Client: The target is an RNA polymerase sigma-70 region 4 domain-containing protein from Paenibacillus: MESLILEITKEDKSAVKRLLSHYPKMMGTIEALRRKENRTKLEEQTLESWGRIVNELDSAMKMIEDEETRRIVEHRYIKAKKYKLTVDLFYSENLSERTIDRRLNAGIESITEALKRSEVI

The starting design is a 71-residue minibinder: DAVLREAFGSEEDFEEIAGELSPERGEALRRFAEAVRSGRLAHLSRVDIRLKAHDFSRGEVSAEELLELIR

Backbone model:
């Protein structure tokens, strides 16, 4: 019965983009908190909550089948590079801007489906 | 509420967190939580609520900024 198409909306994709844009902050926070010997209760809950989100994002990224798509999404969102810089990098690798844009959208859709299925969003 | 549990844990964990904060920040957090429970923040996605909780936890969002969200 898993045959029904998972419906994703423009709002879902926007939420995913916002979440991905926070990925560097989340990783930085997690790494800093893991190094502390004594954490407040708030810090422990932050570590637990954001750790789960980062794990879900990492898993969603791995589910992107096309390596080129994954690399483009990673550059744009995980490394938090501006769109123009991402286009410039992959244009130098012989990808047209149209192809880069299609790959970004496909990657975001894949991540959105995964996160919606896992109820992160 | 599921989003609050995801961000702050059990109700007991939440109260411990709020009690660890300054009176101003603890009160702001409690009011934020009540706004989430009551649906006053229905215009924000679960992601947006969790990101705001994260930014507040990091100190990047002040108590005043958090309260502004629930106006």
């Amino acid at each position: 019965m898993e045959s029904l198409i998972l419906e994703i909306t423009k709002e879902d994709k926007s939420a995913v983009k916002r979440l991905l844009s926070h990925y560097p902050k989340m990783m930085g926070t997690i790494e800093a908190l893991r190094r502390k010997e004594n954490r407040t209760k708030l810090e422990e809950q932050t570590l637990e909550s954001w750790g789960r989100i980062v794990n879900e994002l990492d898993s969603a990224m791995k589910m992107i089948e096309d390596e080129e798509t994954r690399r483009i999404v990673e550059h744009r969102y995980i490394k938090a590079k501006k769109y123009k810089l991402t286009v410039d990098l992959f244009y130098s690798e012989n990808l047209s801007e149209r192809t880069i844009d299609r790959r970004l959208n496909a990657g975001i859709e894949s991540i959105t489906e995964a996160l919606k299925r896992s109820e992160v969003i | 509420d599921a989003v609050l549990r995801e961000a702050f844990g059990s109700e007991e964990d939440f109260e411990e967190i709020a009690g660890e904060l300054s009176p101003e920040r603890g009160e702001a957090l409690r009011r934020f939580a009540e706004a989430v429970r009551s649906g006053r923040l229905a215009h924000l996605s679960r992601v947006d609520i969790r990101l705001k909780a994260h930014d507040f936890s990091r100190g990047e969002v002040s108590a005043e900024e958090l309260l502004e969200l629930i106006r």

Where do they meet?

Consultant: Binder helix 4 lies along a mostly helical surface that includes target Arg18, Leu19, His22, Lys25 and Trp50. Binder helix 2 meets target Lys41 and Leu42, and helix 1 reaches target Ser49. All structures and binding changes here are computed predictions, not measurements. Each candidate is compared with the parent, meaning the best design so far.

Client: Assess whether Leu51Phe with His54Arg damages binding.

Consultant: It does; predicted binding suffers badly. In the parent, binder Leu51 nestles among target Arg18, Leu19, His22 and Trp50, while binder His54 touches target Lys25 and Trp50 and hydrogen-bonds to Thr29. The candidate has no reliable bound structure. Crowding or charge repulsion could be responsible, but the swaps can't be separated.

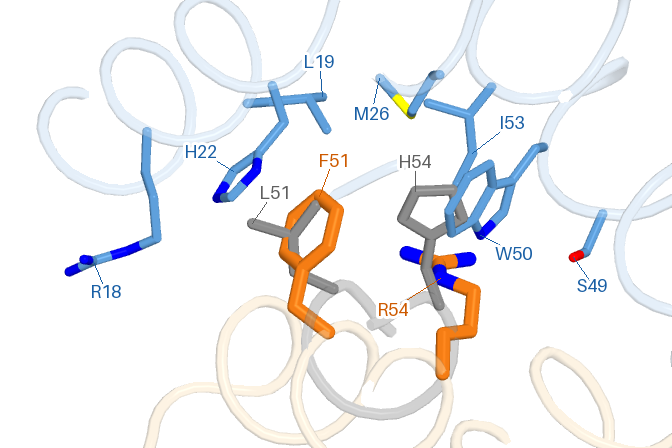
Leu51Phe and His54Arg near target Leu19, His22 and Trp50, with old side chains gray, new ones orange and target residues blue. These views use one predicted model apiece and draw its polar contacts as dashes; the discussion ignores those that don't recur across predictions.

Client: Could Glu6Tyr with Leu51Phe give a tighter hold?

Consultant: No, a far looser hold is predicted. Binder Glu6 normally makes a backbone hydrogen bond to target Ser49, but again no trustworthy complex emerges. Leu51Phe is common to both candidates, so I suspect the ring is too bulky for leucine's niche.

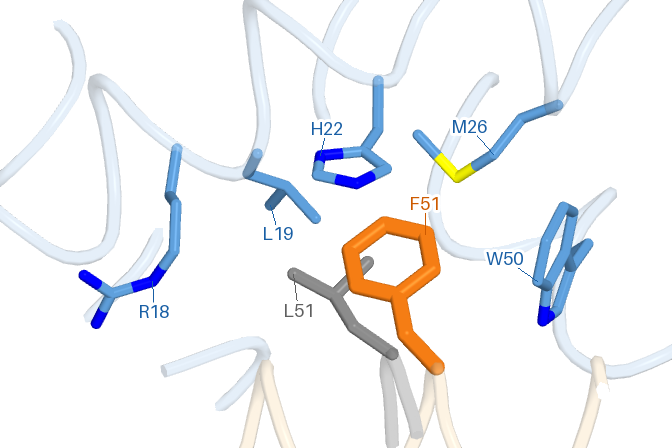
Leu51Phe among target Arg18, Leu19, His22, Met26 and Trp50.

Client: Is binding lost with Ser45Arg and His54Val?

Consultant: No, it's predicted to improve, and this becomes the parent. In a binder loop, Ser45 only grazes the target, whereas arginine reaches target Ala15 and forms a salt bridge with Asp12. Binder Val54 gives up the Thr29 hydrogen bond and settles against target Met26 and Trp50, which suit a nonpolar side chain. Either swap could supply the gain.

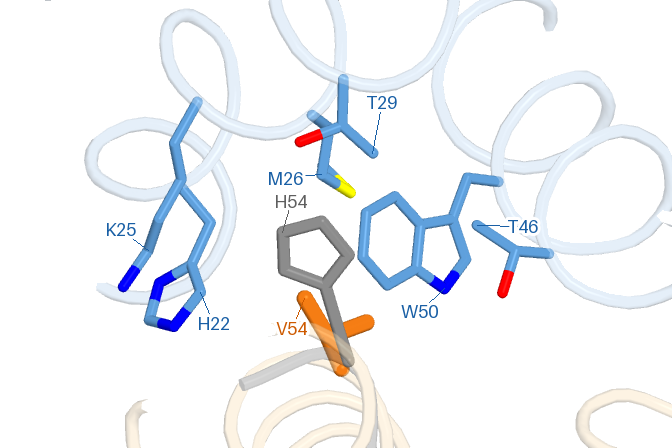
His54Val near target Met26, Thr29 and Trp50.

Client: I'd welcome your opinion on whether Phe8Tyr with Asp55Gly pushes affinity up or down.

Consultant: Down, by prediction. Either ring at binder position 8 rests against target Leu42. Glycine, however, removes binder Asp55's hydrogen bond to target His22 and its salt bridge with Lys25. It may also loosen helix 4, making it the likelier cause.

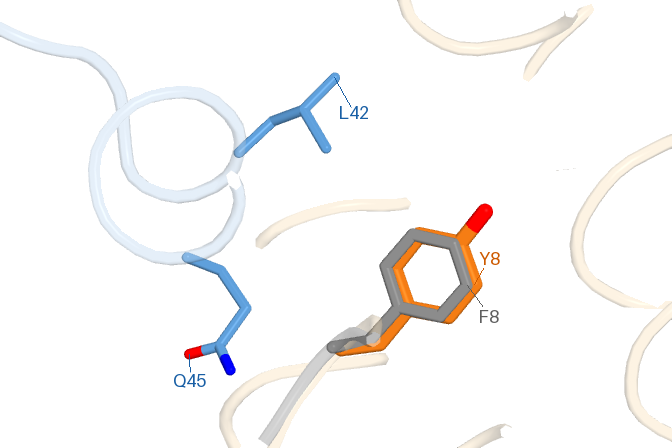
Phe8Tyr beside target Leu42 and Gln45.

Client: Predict the consequence of Ala7Tyr and Glu60Tyr for target engagement.

Consultant: Probably much weaker engagement. Binder Tyr7 reaches further than alanine, touching target Ser49 and hydrogen-bonding to Thr46, but binder Glu6 loses its bond to Ser49. In the loop after helix 4, binder Tyr60 touches target Lys25 without glutamate's salt bridge. The new contacts apparently don't repay those losses.

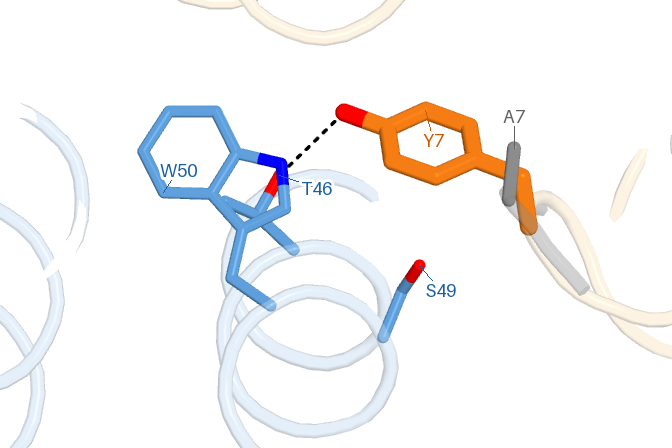
Ala7Tyr near target Thr46, Ser49 and Trp50.

Client: I'm deciding whether to order Ala7Leu with Glu60Ala. Does it bind better or worse than the parent?

Consultant: Worse; modelled binding drops. Binder Leu7, like alanine, only skims target Gln45 and Ser49, and the neighbouring Glu6 loses its backbone bond. Binder Ala60 has neither the reach nor the charge to pair with target Lys25, which plausibly contributes.

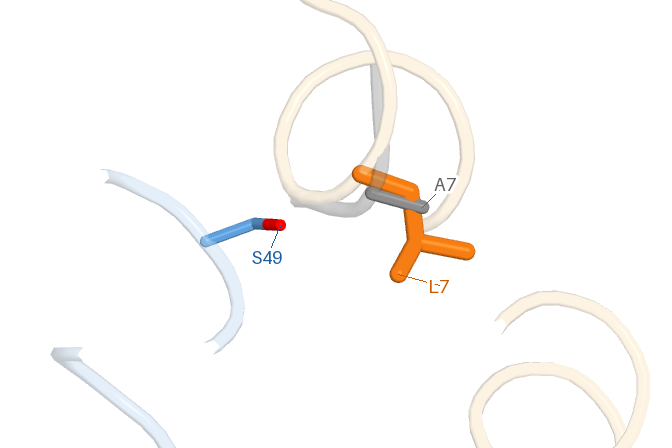
Ala7Leu beside target Ser49.

Client: Assess whether Glu6Thr with Val54Ala damages binding.

Consultant: It does; computed binding suffers. Binder Thr6 lacks the backbone bond to target Ser49, perhaps because threonine sits less comfortably in a helix. Binder Ala54 keeps target Trp50 but falls short of Met26, so some nonpolar contact goes too.

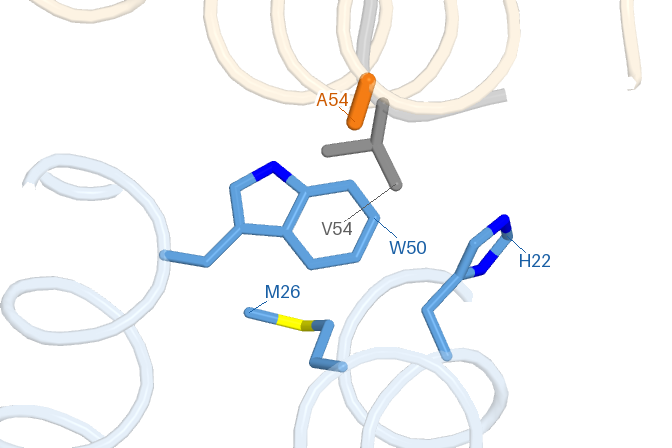
Val54Ala near target His22, Met26 and Trp50.

Client: Could Ile17Val with Glu60Ala tighten the hold?

Consultant: No, a looser hold is expected. On binder helix 2, the shorter Val17 keeps target Lys41 and Leu42 but loses Gln45. The salt bridge to target Lys25 disappears again, and binder Arg58 loses its hydrogen bonds to target Lys25 and Thr29. Both trimmed side chains may matter.

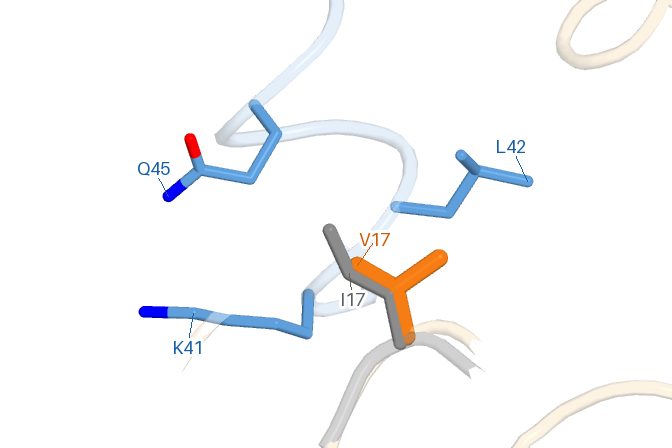
Ile17Val against target Lys41, Leu42 and Gln45.

Client: Is binding lost with Glu16Asn and Glu20Leu?

Consultant: Yes, predicted binding declines sharply. Both binder glutamates lie against the positively charged target Lys41, and Glu20 hydrogen-bonds to the backbone of target Lys41 and Leu42. A leucine side chain can't make those bonds, and both negative charges vanish. That is a plausible explanation only, since the candidate gives no dependable structure.

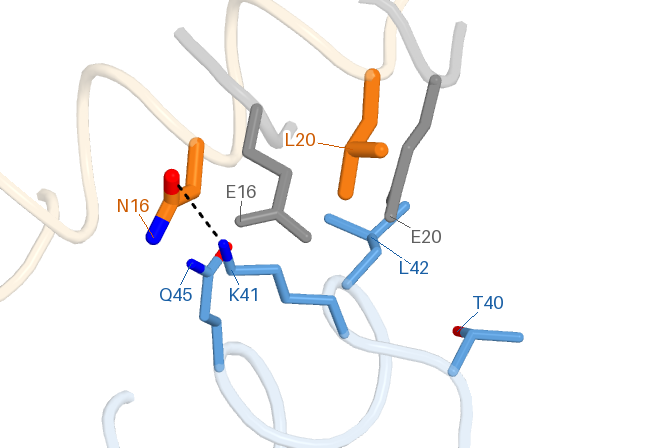
Glu16Asn and Glu20Leu near target Thr40, Lys41 and Leu42.

Client: Would you say Ala7Gln with Ser57Leu pushes affinity up or down?

Consultant: Up, in the prediction, so this is the new parent. Binder Gln7 hydrogen-bonds to target Ser49, which alanine only brushes. On helix 4, binder Leu57 keeps serine's contact with target Leu42 and adds Trp50. Each seems well matched, an amide to a hydroxyl and a hydrocarbon to a nonpolar patch, though neither is tested alone.

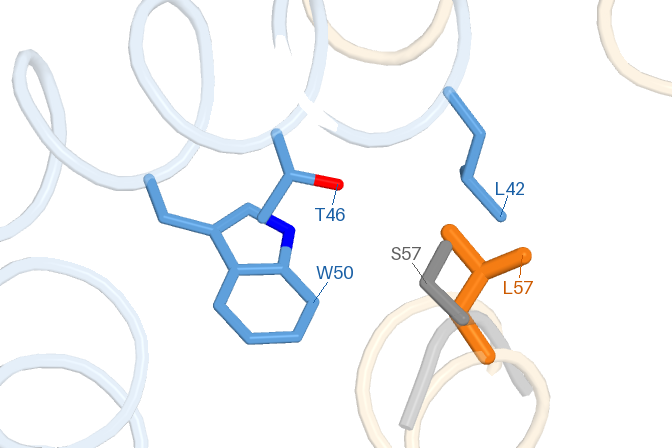
Ser57Leu near target Leu42, Thr46 and Trp50.

Client: Predict what Phe8Tyr and Glu60Tyr do to engagement.

Consultant: Probably far weaker engagement. Binder position 8 now only grazes target Gln45, with either ring. Binder Tyr60 again touches target Lys25 without a salt bridge, and binder Glu6 and Gln7 lose their bonds to target Ser49. The recurring losses suggest position 60 needs its charge.

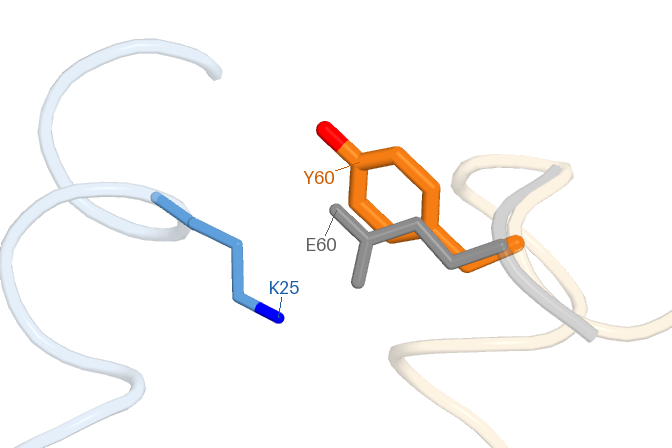
Glu60Tyr beside target Lys25.

Client: I'm considering ordering Glu6Gln with Arg50Phe. Better or worse than the parent?

Consultant: Better; predicted binding improves, and both swaps carry forward. Binder Gln6 keeps the backbone bonds that Glu6 makes with target Ser49 and Arg52. Binder Arg50 hydrogen-bonds to target Ser49, but its charge sits close to the like charge of Arg52. Phenylalanine trades those bonds for a seat among target Met26, Trp50 and Ile53. Added nonpolar contact and less repulsion are reasonable explanations, although Gln6 may contribute. Binder Gln7 also gains a hydrogen bond to target Trp50.

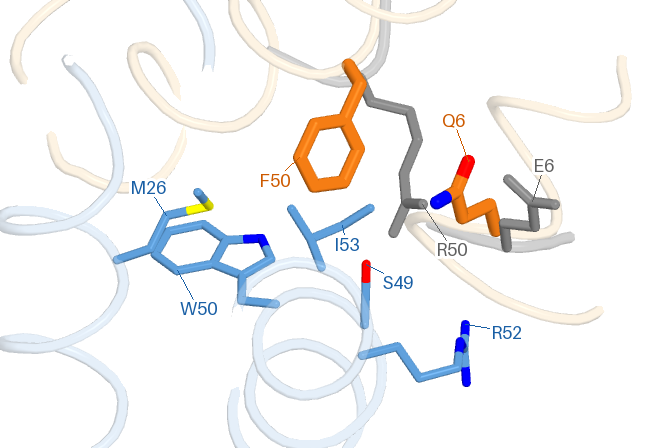
Arg50Phe and Glu6Gln near target Met26, Ser49, Trp50, Arg52 and Ile53.

Client: Assess whether Glu20Asp with Glu60Asp damages binding.

Consultant: It does; modelled binding suffers heavily. The charges stay, but each side chain is a carbon shorter. Binder Asp20 keeps the bond to the backbone of target Leu42 and loses those to Thr40 and Lys41. Binder Asp60 scarcely reaches target Lys25, and the salt bridge goes. Length appears to matter as well as charge.

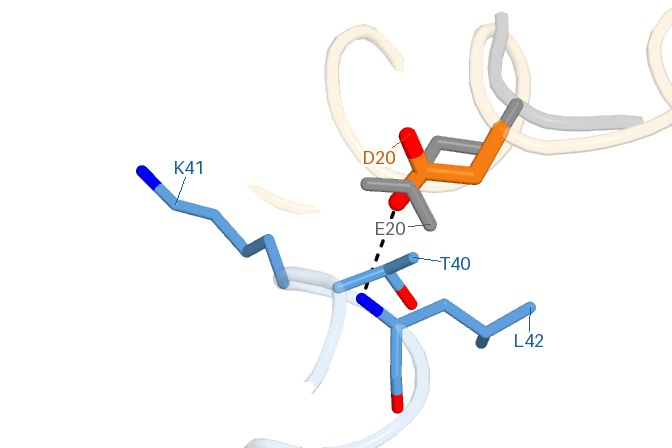
Glu20Asp near target Thr40, Lys41 and Leu42.

Client: Could Phe8His with Leu51Ile give a tighter hold?

Consultant: No, the computed hold is looser. Binder His8 loses an already faint contact with target Gln45, and binder Ile51 meets the same target Arg18, Leu19 and His22 as leucine. Binder Arg46 loses its bond to the backbone of target Glu119, but the contacts at the swapped positions don't really explain the drop.

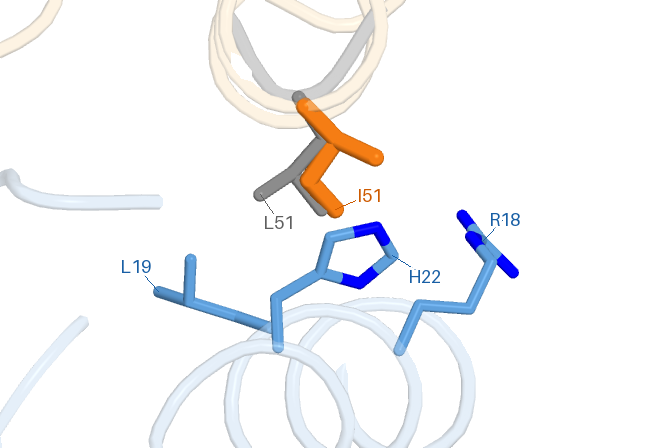
Leu51Ile against target Arg18, Leu19 and His22.

Client: Is binding lost with Gln6Asn and Leu51Tyr?

Consultant: Yes, a steep decline is predicted, with no credible complex to inspect. Asparagine might disturb binder helix 1 where it bonds to target Ser49 and Arg52. Still, tyrosine echoes phenylalanine at binder position 51, strengthening the suspicion that rings don't fit beside target Leu19 and His22.

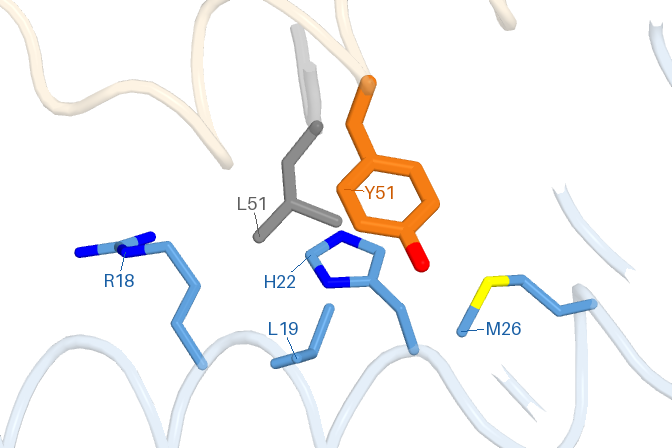
Leu51Tyr among target Arg18, Leu19, His22 and Met26.

Client: What's your opinion on Phe8His with Arg58Asp: affinity up or down?

Consultant: Down, according to the prediction. Binder Asp58 gains a salt bridge with target Lys25, but gives up arginine's contact with Trp50 and its hydrogen bonds to Thr29 and the Lys25 backbone. Binder His8 again has no lasting target contact, and binder Gln7 loses its hydrogen bonds. Arginine's reach may be worth more than the new charge pair, though His8 clouds the comparison.

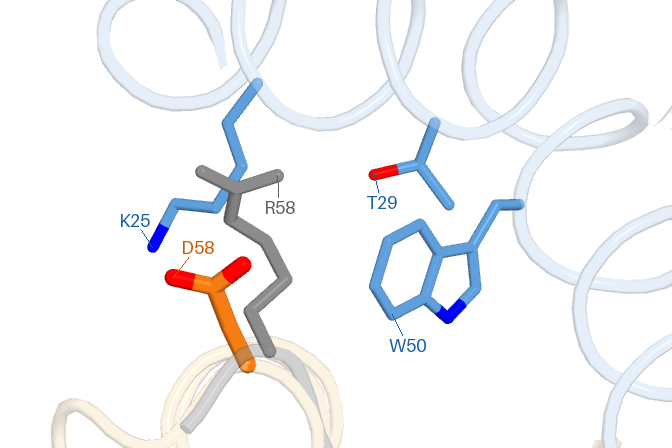
Arg58Asp near target Lys25, Thr29 and Trp50.

Client: Predict the consequence of Leu51Ile and Asp55Phe for engagement.

Consultant: Probably much weaker engagement. Binder Ile51 keeps target Leu19 and His22 but loses Arg18. Binder Phe55 lies against target His22 and Lys25, without aspartate's hydrogen bond to His22. The drop is larger than with the earlier Ile51 candidate, hinting that this polar spot suits a greasy ring poorly, though the partner swaps differ.

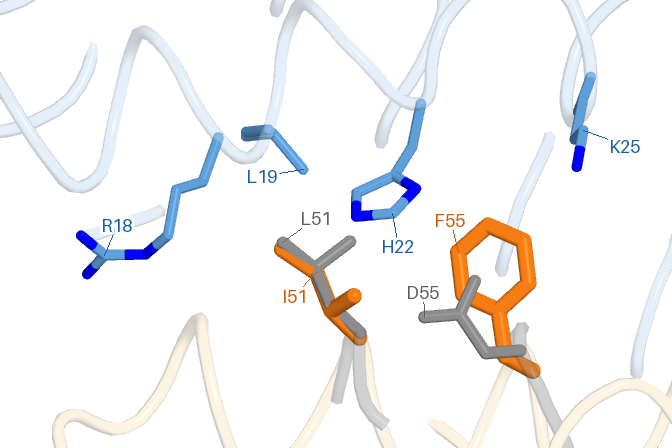
Leu51Ile and Asp55Phe near target Arg18, Leu19, His22 and Lys25.

Client: Which design comes out best overall?

Consultant: The one carrying Glu6Gln, Ala7Gln, Ser45Arg, Arg50Phe, His54Val and Ser57Leu. It is predicted to bind far better than the start, with a confidently modelled interface. Its sequence is: DAVLRQQFGSEEDFEEIAGELSPERGEALRRFAEAVRSGRLAHLRRVDIFLKAVDFLRGEVSAEELLELIR

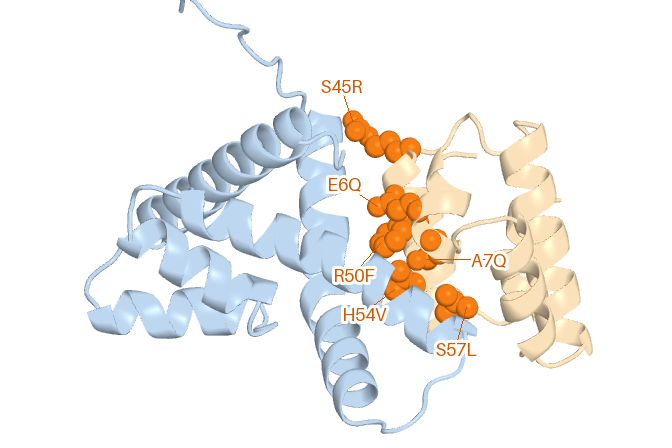
The final complex, with the target pale blue, the binder pale orange and side chains that differ from the start as orange spheres.

Client: So what does this target want from a binder?

Consultant: The predictions favor a nonpolar face on binder helix 4, with Phe50, Val54 and Leu57 around target Trp50 and extending to Met26, Ile53 and Leu42. They favor leucine at binder position 51, against target Leu19 and His22, and isoleucine at 17, against target Lys41, Leu42 and Gln45.

Around that core they favor polar groups with the right reach. Binder Glu20 bonds to the target's Thr40 to Leu42 stretch, and binder Glu60 pairs with target Lys25. Binder Asp55 meets target His22, binder Arg58 reaches target Thr29, and binder Arg45 pairs with target Asp12. Glutamines at binder positions 6 and 7 sit by target Ser49.

Because the swaps come in pairs, individual preferences remain inferences. With that caution, the predictions argue against rings or isoleucine at binder position 51, shortening or neutralizing the glutamates at 20 and 60, shrinking 17 or 54, and replacing Phe8, Asp55 or Arg58 with the residues tried here.